# Tuning an antibody Fv against a PqqD family protein

The starting design was an antibody Fv of 223 residues, and its target was a PqqD family protein from a Calditrichota bacterium. Every structure and outcome here came from computer prediction, not from experiment.

Target sequence: MHYNLDRLKNFVISDTGFIFDPSTGEILNTNEVGCDILRCLQEGITDIDDIKQRILEKYDVDERTADKDIREFIPVLINLGLISMEDS

Starting design: VH: EVQLVESGGGLVQPKGSLKLSCAASGFTFADDSMNWVRQAPGKGLEWVARINYKDKGYVTYYADSVKDRFTISRDDSQSMLYLQMNNLKTEDTAMYYCVRETFKYWGQGTSVTVSS VL: DIQMTQSPASLSASVGETVTITCRASGNLYNKVAWFQQKQGKSPQLLVYNANYLADGVPSRFSGSGSGTQYSLKINSLQPEDFGSYYCQHRSSYTRTFGGGTKLEIK

Residues are numbered sequentially along each chain. HC and LC mark the binder's heavy and light chains.

The Fv sat on a largely helical, strongly acidic surface. HC loops H1 and H2 met the target's stretch from D62 to D67, while H3 reached its L56, E57, D60 and E63. The light chain lay along target D50, Q53, R54 and E57, extending to E43 and D47.

## 1. HC Y53→K

Lysine at this H2 position made the modelled interaction weaker. The tyrosine had rested against target E63 and R64 and hydrogen-bonded to D67. The variant had no reliable placement, but a flexible cation probably could not replace the ring, even with acids nearby.

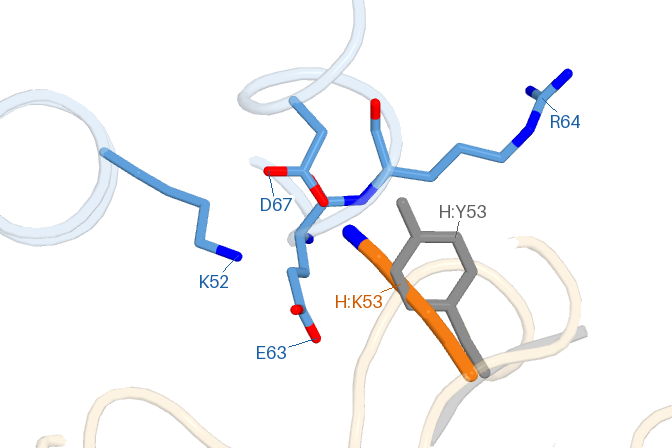
HC Y53→K overlaid on the earlier pose near target K52, E63, R64 and D67, with the old side chain gray, the new one orange and target residues blue. Throughout, dashed lines are the polar contacts of just the one model drawn; the description keeps to bonds found in a majority of the models.

## 2. HC Y53→E

With glutamate here, the modelled interaction also got weaker, and the pose was again uncertain. An acid could face repulsion from target E63 and D67. Since both charges fared poorly, losing the tyrosine's ring and hydroxyl was the likelier shared cause.

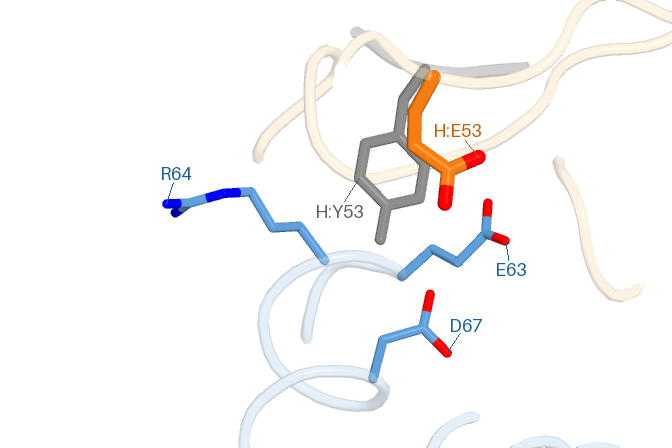
HC Y53→E overlaid on the earlier pose beside target E63, R64 and D67.

## 3. HC D31→N and LC K32→R

This pair strengthened the modelled interaction and was carried forward. In H1, HC D31 had sat close to the like-charged target D62; asparagine hydrogen-bonded to it instead and stayed against R64. In L1, arginine kept the lysine's salt bridges to target D47 and D50. LC R91 also gained a hydrogen bond to target Q53. Relief of repulsion was a plausible cause, though neither mutation was tested alone.

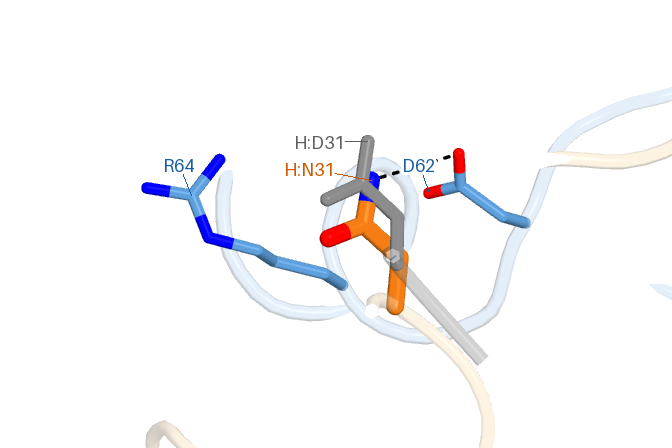
HC D31→N with target D62 and R64.

## 4. HC E101→D and LC Y49→E

The modelled interaction became much weaker, leaving no trustworthy pose. HC E101 in H3 had touched target E63, and aspartate preserved that like-charge pairing. The framework residue LC Y49 had lain across target Q53, R54 and E57, so glutamate traded a broad ring for a charge near another acid. Either could have contributed.

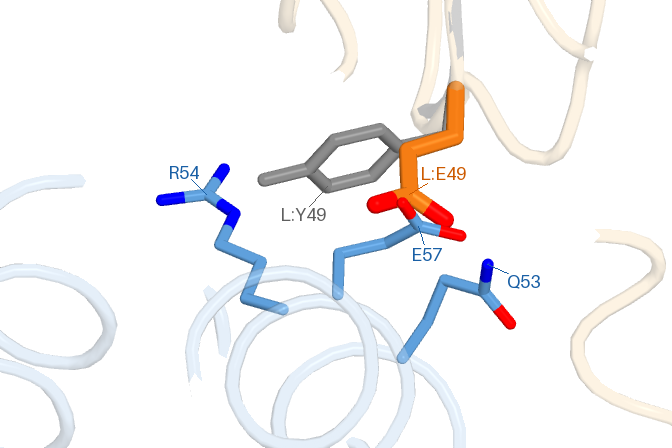
LC Y49→E overlaid on the earlier pose with target Q53, R54 and E57.

## 5. HC D32→R and HC T102→W

These mutations greatly weakened the modelled interaction. HC D32 in H1 had hydrogen-bonded to the backbone of target E63, despite the acids around it, and HC T102 in H3 had touched target L56. Both replacements were far bulkier and may have crowded the interface, but the pose was too uncertain to tell.

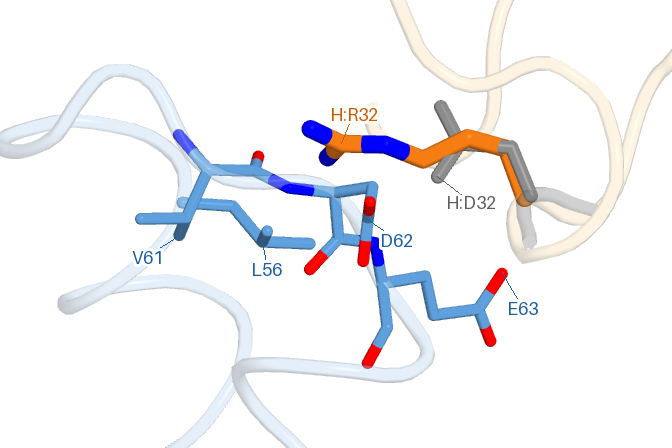
HC D32→R overlaid on the earlier pose near target L56, V61, D62 and E63.

## 6. HC D55→N and HC K104→G

A much weaker modelled interaction followed, with no dependable pose. HC D55 in H2 had formed a salt bridge with target R64, which neutral asparagine could not reproduce. HC K104 in H3 had leaned against target E57 and hydrogen-bonded to its backbone, and glycine offered no side chain for that job. Their separate costs remained unknown.

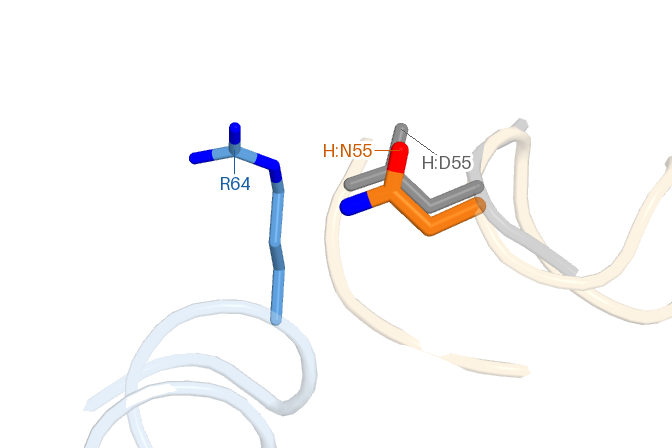
HC D55→N overlaid on the earlier pose beside target R64.

## 7. HC T102→I

Isoleucine made the modelled interaction stronger, and this variant became the best design so far. Threonine had touched only target L56, whereas isoleucine also reached Q53 and E57. Elsewhere, LC A55 settled against target E57 and LC R91 gained a salt bridge to D50. A slightly larger nonpolar side chain probably suited the leucine and the carbon stems of its polar neighbours.

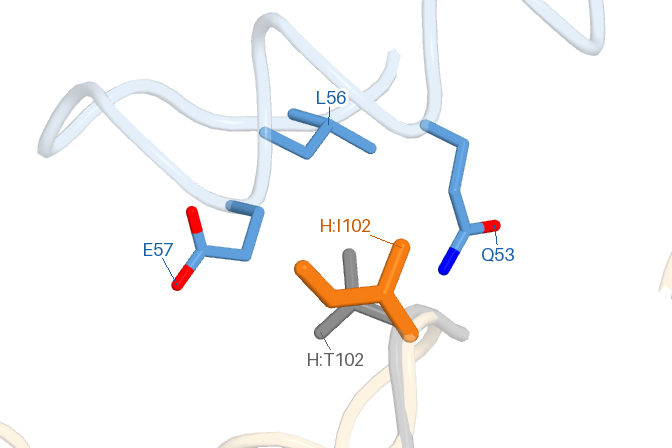
HC T102→I with target Q53, L56 and E57.

## 8. HC I102→D

Aspartate at the same position left the modelled interaction far weaker and the pose unresolved. Isoleucine had fitted against target Q53, L56 and E57. An acid there would probably lose favorable contact with water beside the leucine and be repelled by the glutamate.

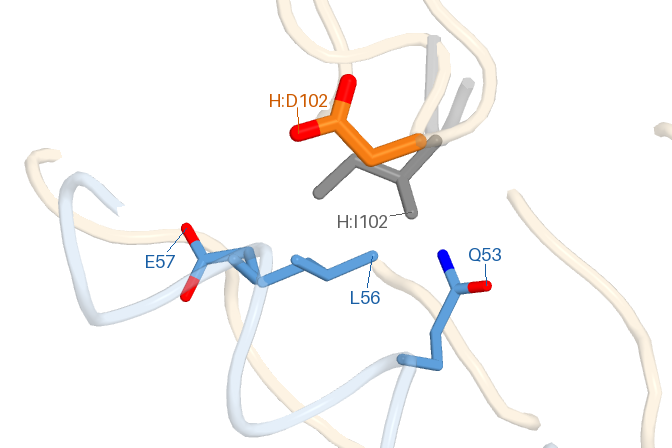
HC I102→D overlaid on the earlier pose with target Q53, L56 and E57.

## 9. HC E101→Y and LC D56→N

The modelled interaction grew stronger, and both mutations were kept in the best design so far. HC E101 had pressed an acid against target E63; tyrosine kept the contact without the charge and spread onto K52 and L56. In L2, LC N56 retained the aspartate's backbone hydrogen bond to target E57. Each mutation removed a negative charge near a target acid, so either may have helped.

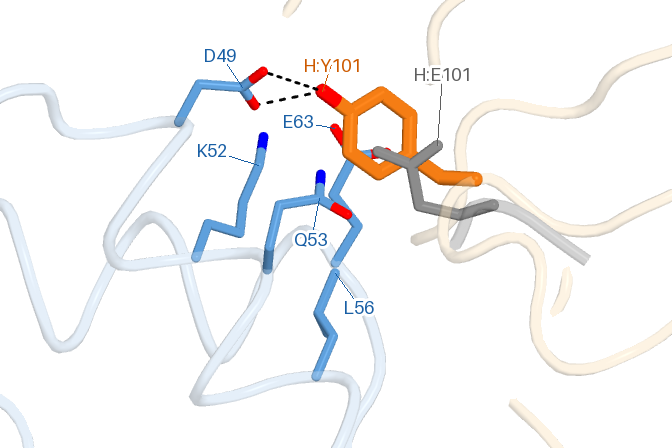
HC E101→Y among target D49, K52, Q53, L56 and E63.

## 10. HC N52→L

This H2 mutation weakened the modelled interaction. Neither side chain made lasting contact with the target, so direct contacts did not explain the result. LC N50 lost its hydrogen bond to the backbone of target D50, and LC A55 lost touch with target E57, suggesting an indirect shift in the fit.

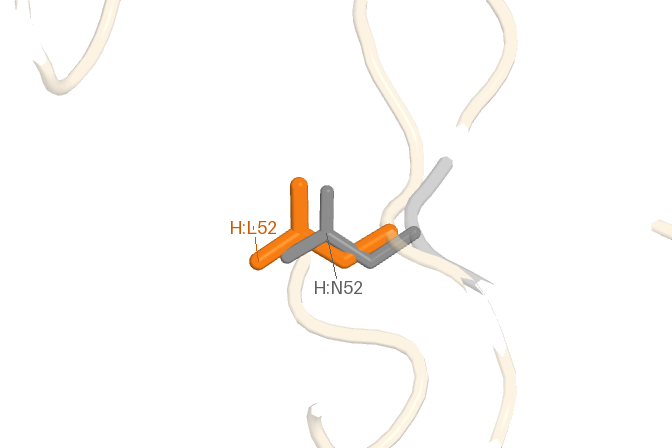
HC N52→L, with no target residue close enough to be drawn.

## 11. HC K104→H

Histidine gave a weaker modelled interaction. The lysine had made a salt bridge with target E57 and a hydrogen bond to its backbone, whereas histidine only grazed target L56. HC Y101 also lost contact with that leucine. Shorter and mostly uncharged, histidine apparently lacked the reach and charge that E57 favored.

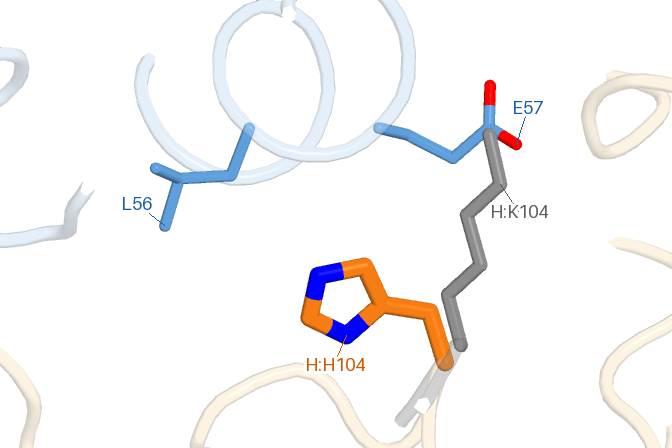
HC K104→H with target L56 and E57.

## 12. LC R91→I

The modelled interaction got weaker with isoleucine in L3. Arginine had paired with target D50 and rested against Q53, and isoleucine scarcely reached either. LC S93 gained a hydrogen bond to target D49, but HC K104 lost its salt bridge and LC N50 lost contacts too. The site seemed to prefer a long cation.

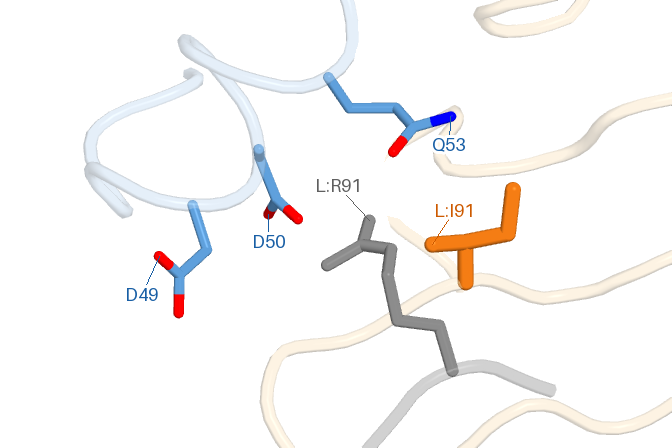
LC R91→I near target D49, D50 and Q53.

## 13. HC Y101→T and LC Y94→N

These mutations left the modelled interaction about the same, and were not kept. Threonine gave up the tyrosine's contacts with target K52 and L56 but hydrogen-bonded to E63, which also gained a salt bridge from HC R50. LC position 94, in L3, had no stable target contact either way. The new polar contacts may have offset the lost ring.

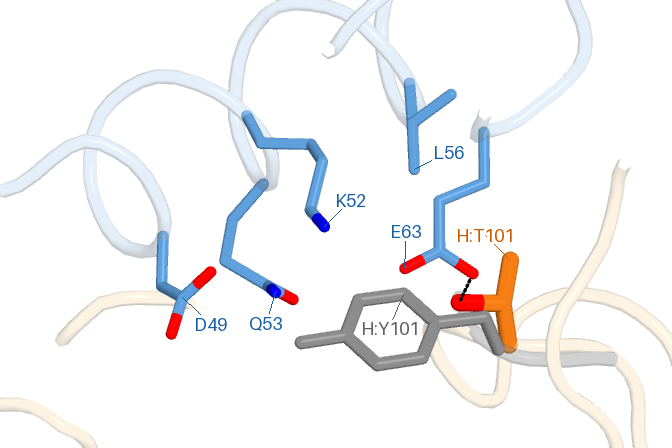
HC Y101→T among target D49, K52, Q53, L56 and E63.

## 14. HC Y101→G and LC R91→Y

Together these made the modelled interaction much weaker. Glycine lost the contacts with target K52 and L56 and hardly met E63. The LC tyrosine lost the salt bridge to target D50 and only brushed Q53. H2 loosened as well, as HC Y53 let go of target D67 and HC K56 of target E63. Losses on both chains probably added up.

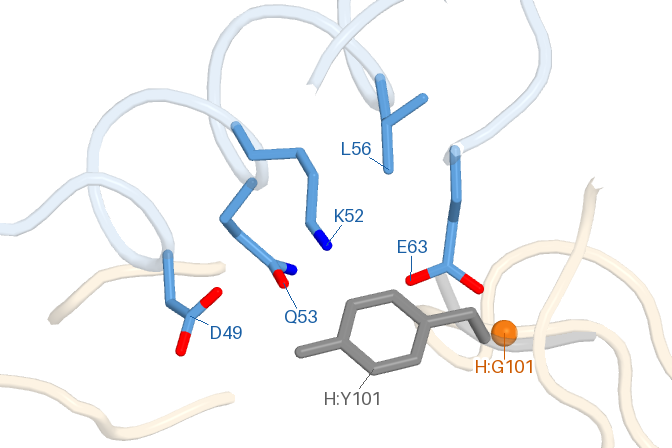
HC Y101→G among target D49, K52, Q53, L56 and E63.

## 15. HC D55→G and HC K104→T

The modelled interaction weakened sharply, and no convincing pose emerged. These mutations removed the charges that had paired with target R64 and E57, respectively. The result echoed variant 6, though again it could not separate the two positions.

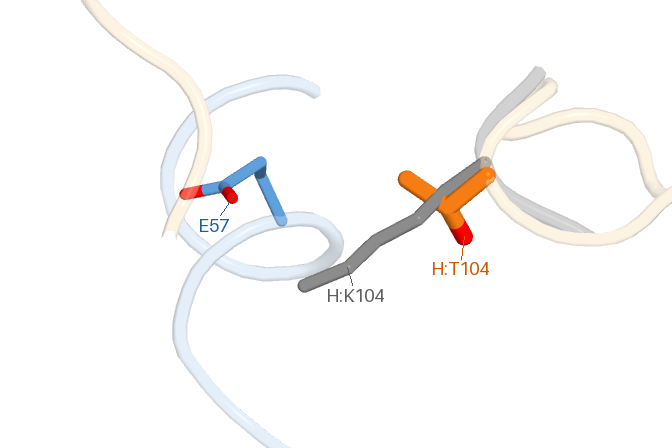
HC K104→T overlaid on the earlier pose with target L56's neighbour E57.

## 16. HC Y53→F and LC A55→S

This variant had a weaker modelled interaction. Phenylalanine still lay against target E63 and R64 but lacked the hydroxyl that had bonded to D67. In L2, serine replaced the alanine's close contact with target E57 by a hydrogen bond. HC K56 also lost its salt bridge to target E63. The missing hydroxyl was a plausible cause, although the serine could not be excluded.

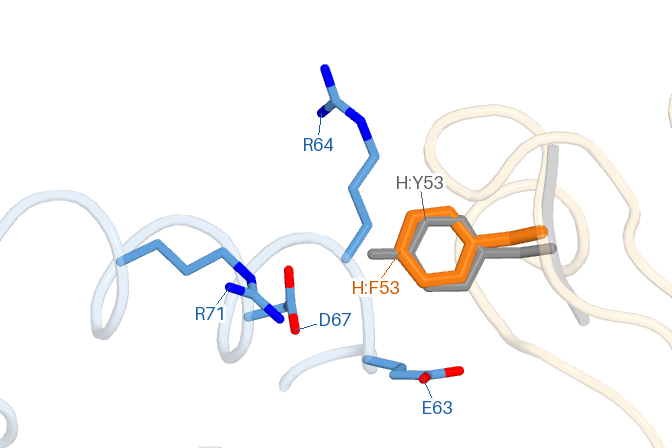
HC Y53→F with target E63, R64, D67 and R71.

## What this target wants from a binder

The best design overall was variant 9, carrying HC D31→N, HC E101→Y, HC T102→I, LC K32→R and LC D56→N. Its modelled interaction was far stronger than that of the start, and its interface was predicted with moderate confidence.

Final design: VH: EVQLVESGGGLVQPKGSLKLSCAASGFTFANDSMNWVRQAPGKGLEWVARINYKDKGYVTYYADSVKDRFTISRDDSQSMLYLQMNNLKTEDTAMYYCVRYIFKYWGQGTSVTVSS VL: DIQMTQSPASLSASVGETVTITCRASGNLYNRVAWFQQKQGKSPQLLVYNANYLANGVPSRFSGSGSGTQYSLKINSLQPEDFGSYYCQHRSSYTRTFGGGTKLEIK

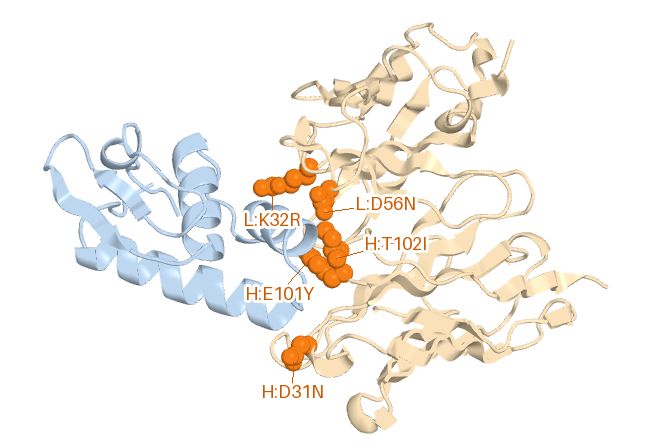
The whole final complex, with the target pale blue, the binder pale orange and side chains that differ from the start as orange spheres.

The predictions favored charges matched to their immediate partners. Long cations suited HC 104 opposite target E57, LC 91 opposite target D50, and LC 32 opposite target D47 and D50. HC K56 paired with target E63 and D67, while the acid HC D55 met target R64, though neither was tested alone.

Between these charges, the predictions favored close-fitting neutral side chains: isoleucine at HC 102 against target L56, tyrosine at HC 53 reaching target D67, and probably tyrosine at LC 49. Tyrosine or threonine appeared to serve at HC 101, and asparagines at HC 31 and LC 56 accompanied predicted gains.

The changes to avoid, by these predictions, were adding acids beside the target's own, putting a charge at HC 53, and removing the cations at HC 104 or LC 91. Even HC N52, with no lasting target contact, was better left in place than changed to leucine.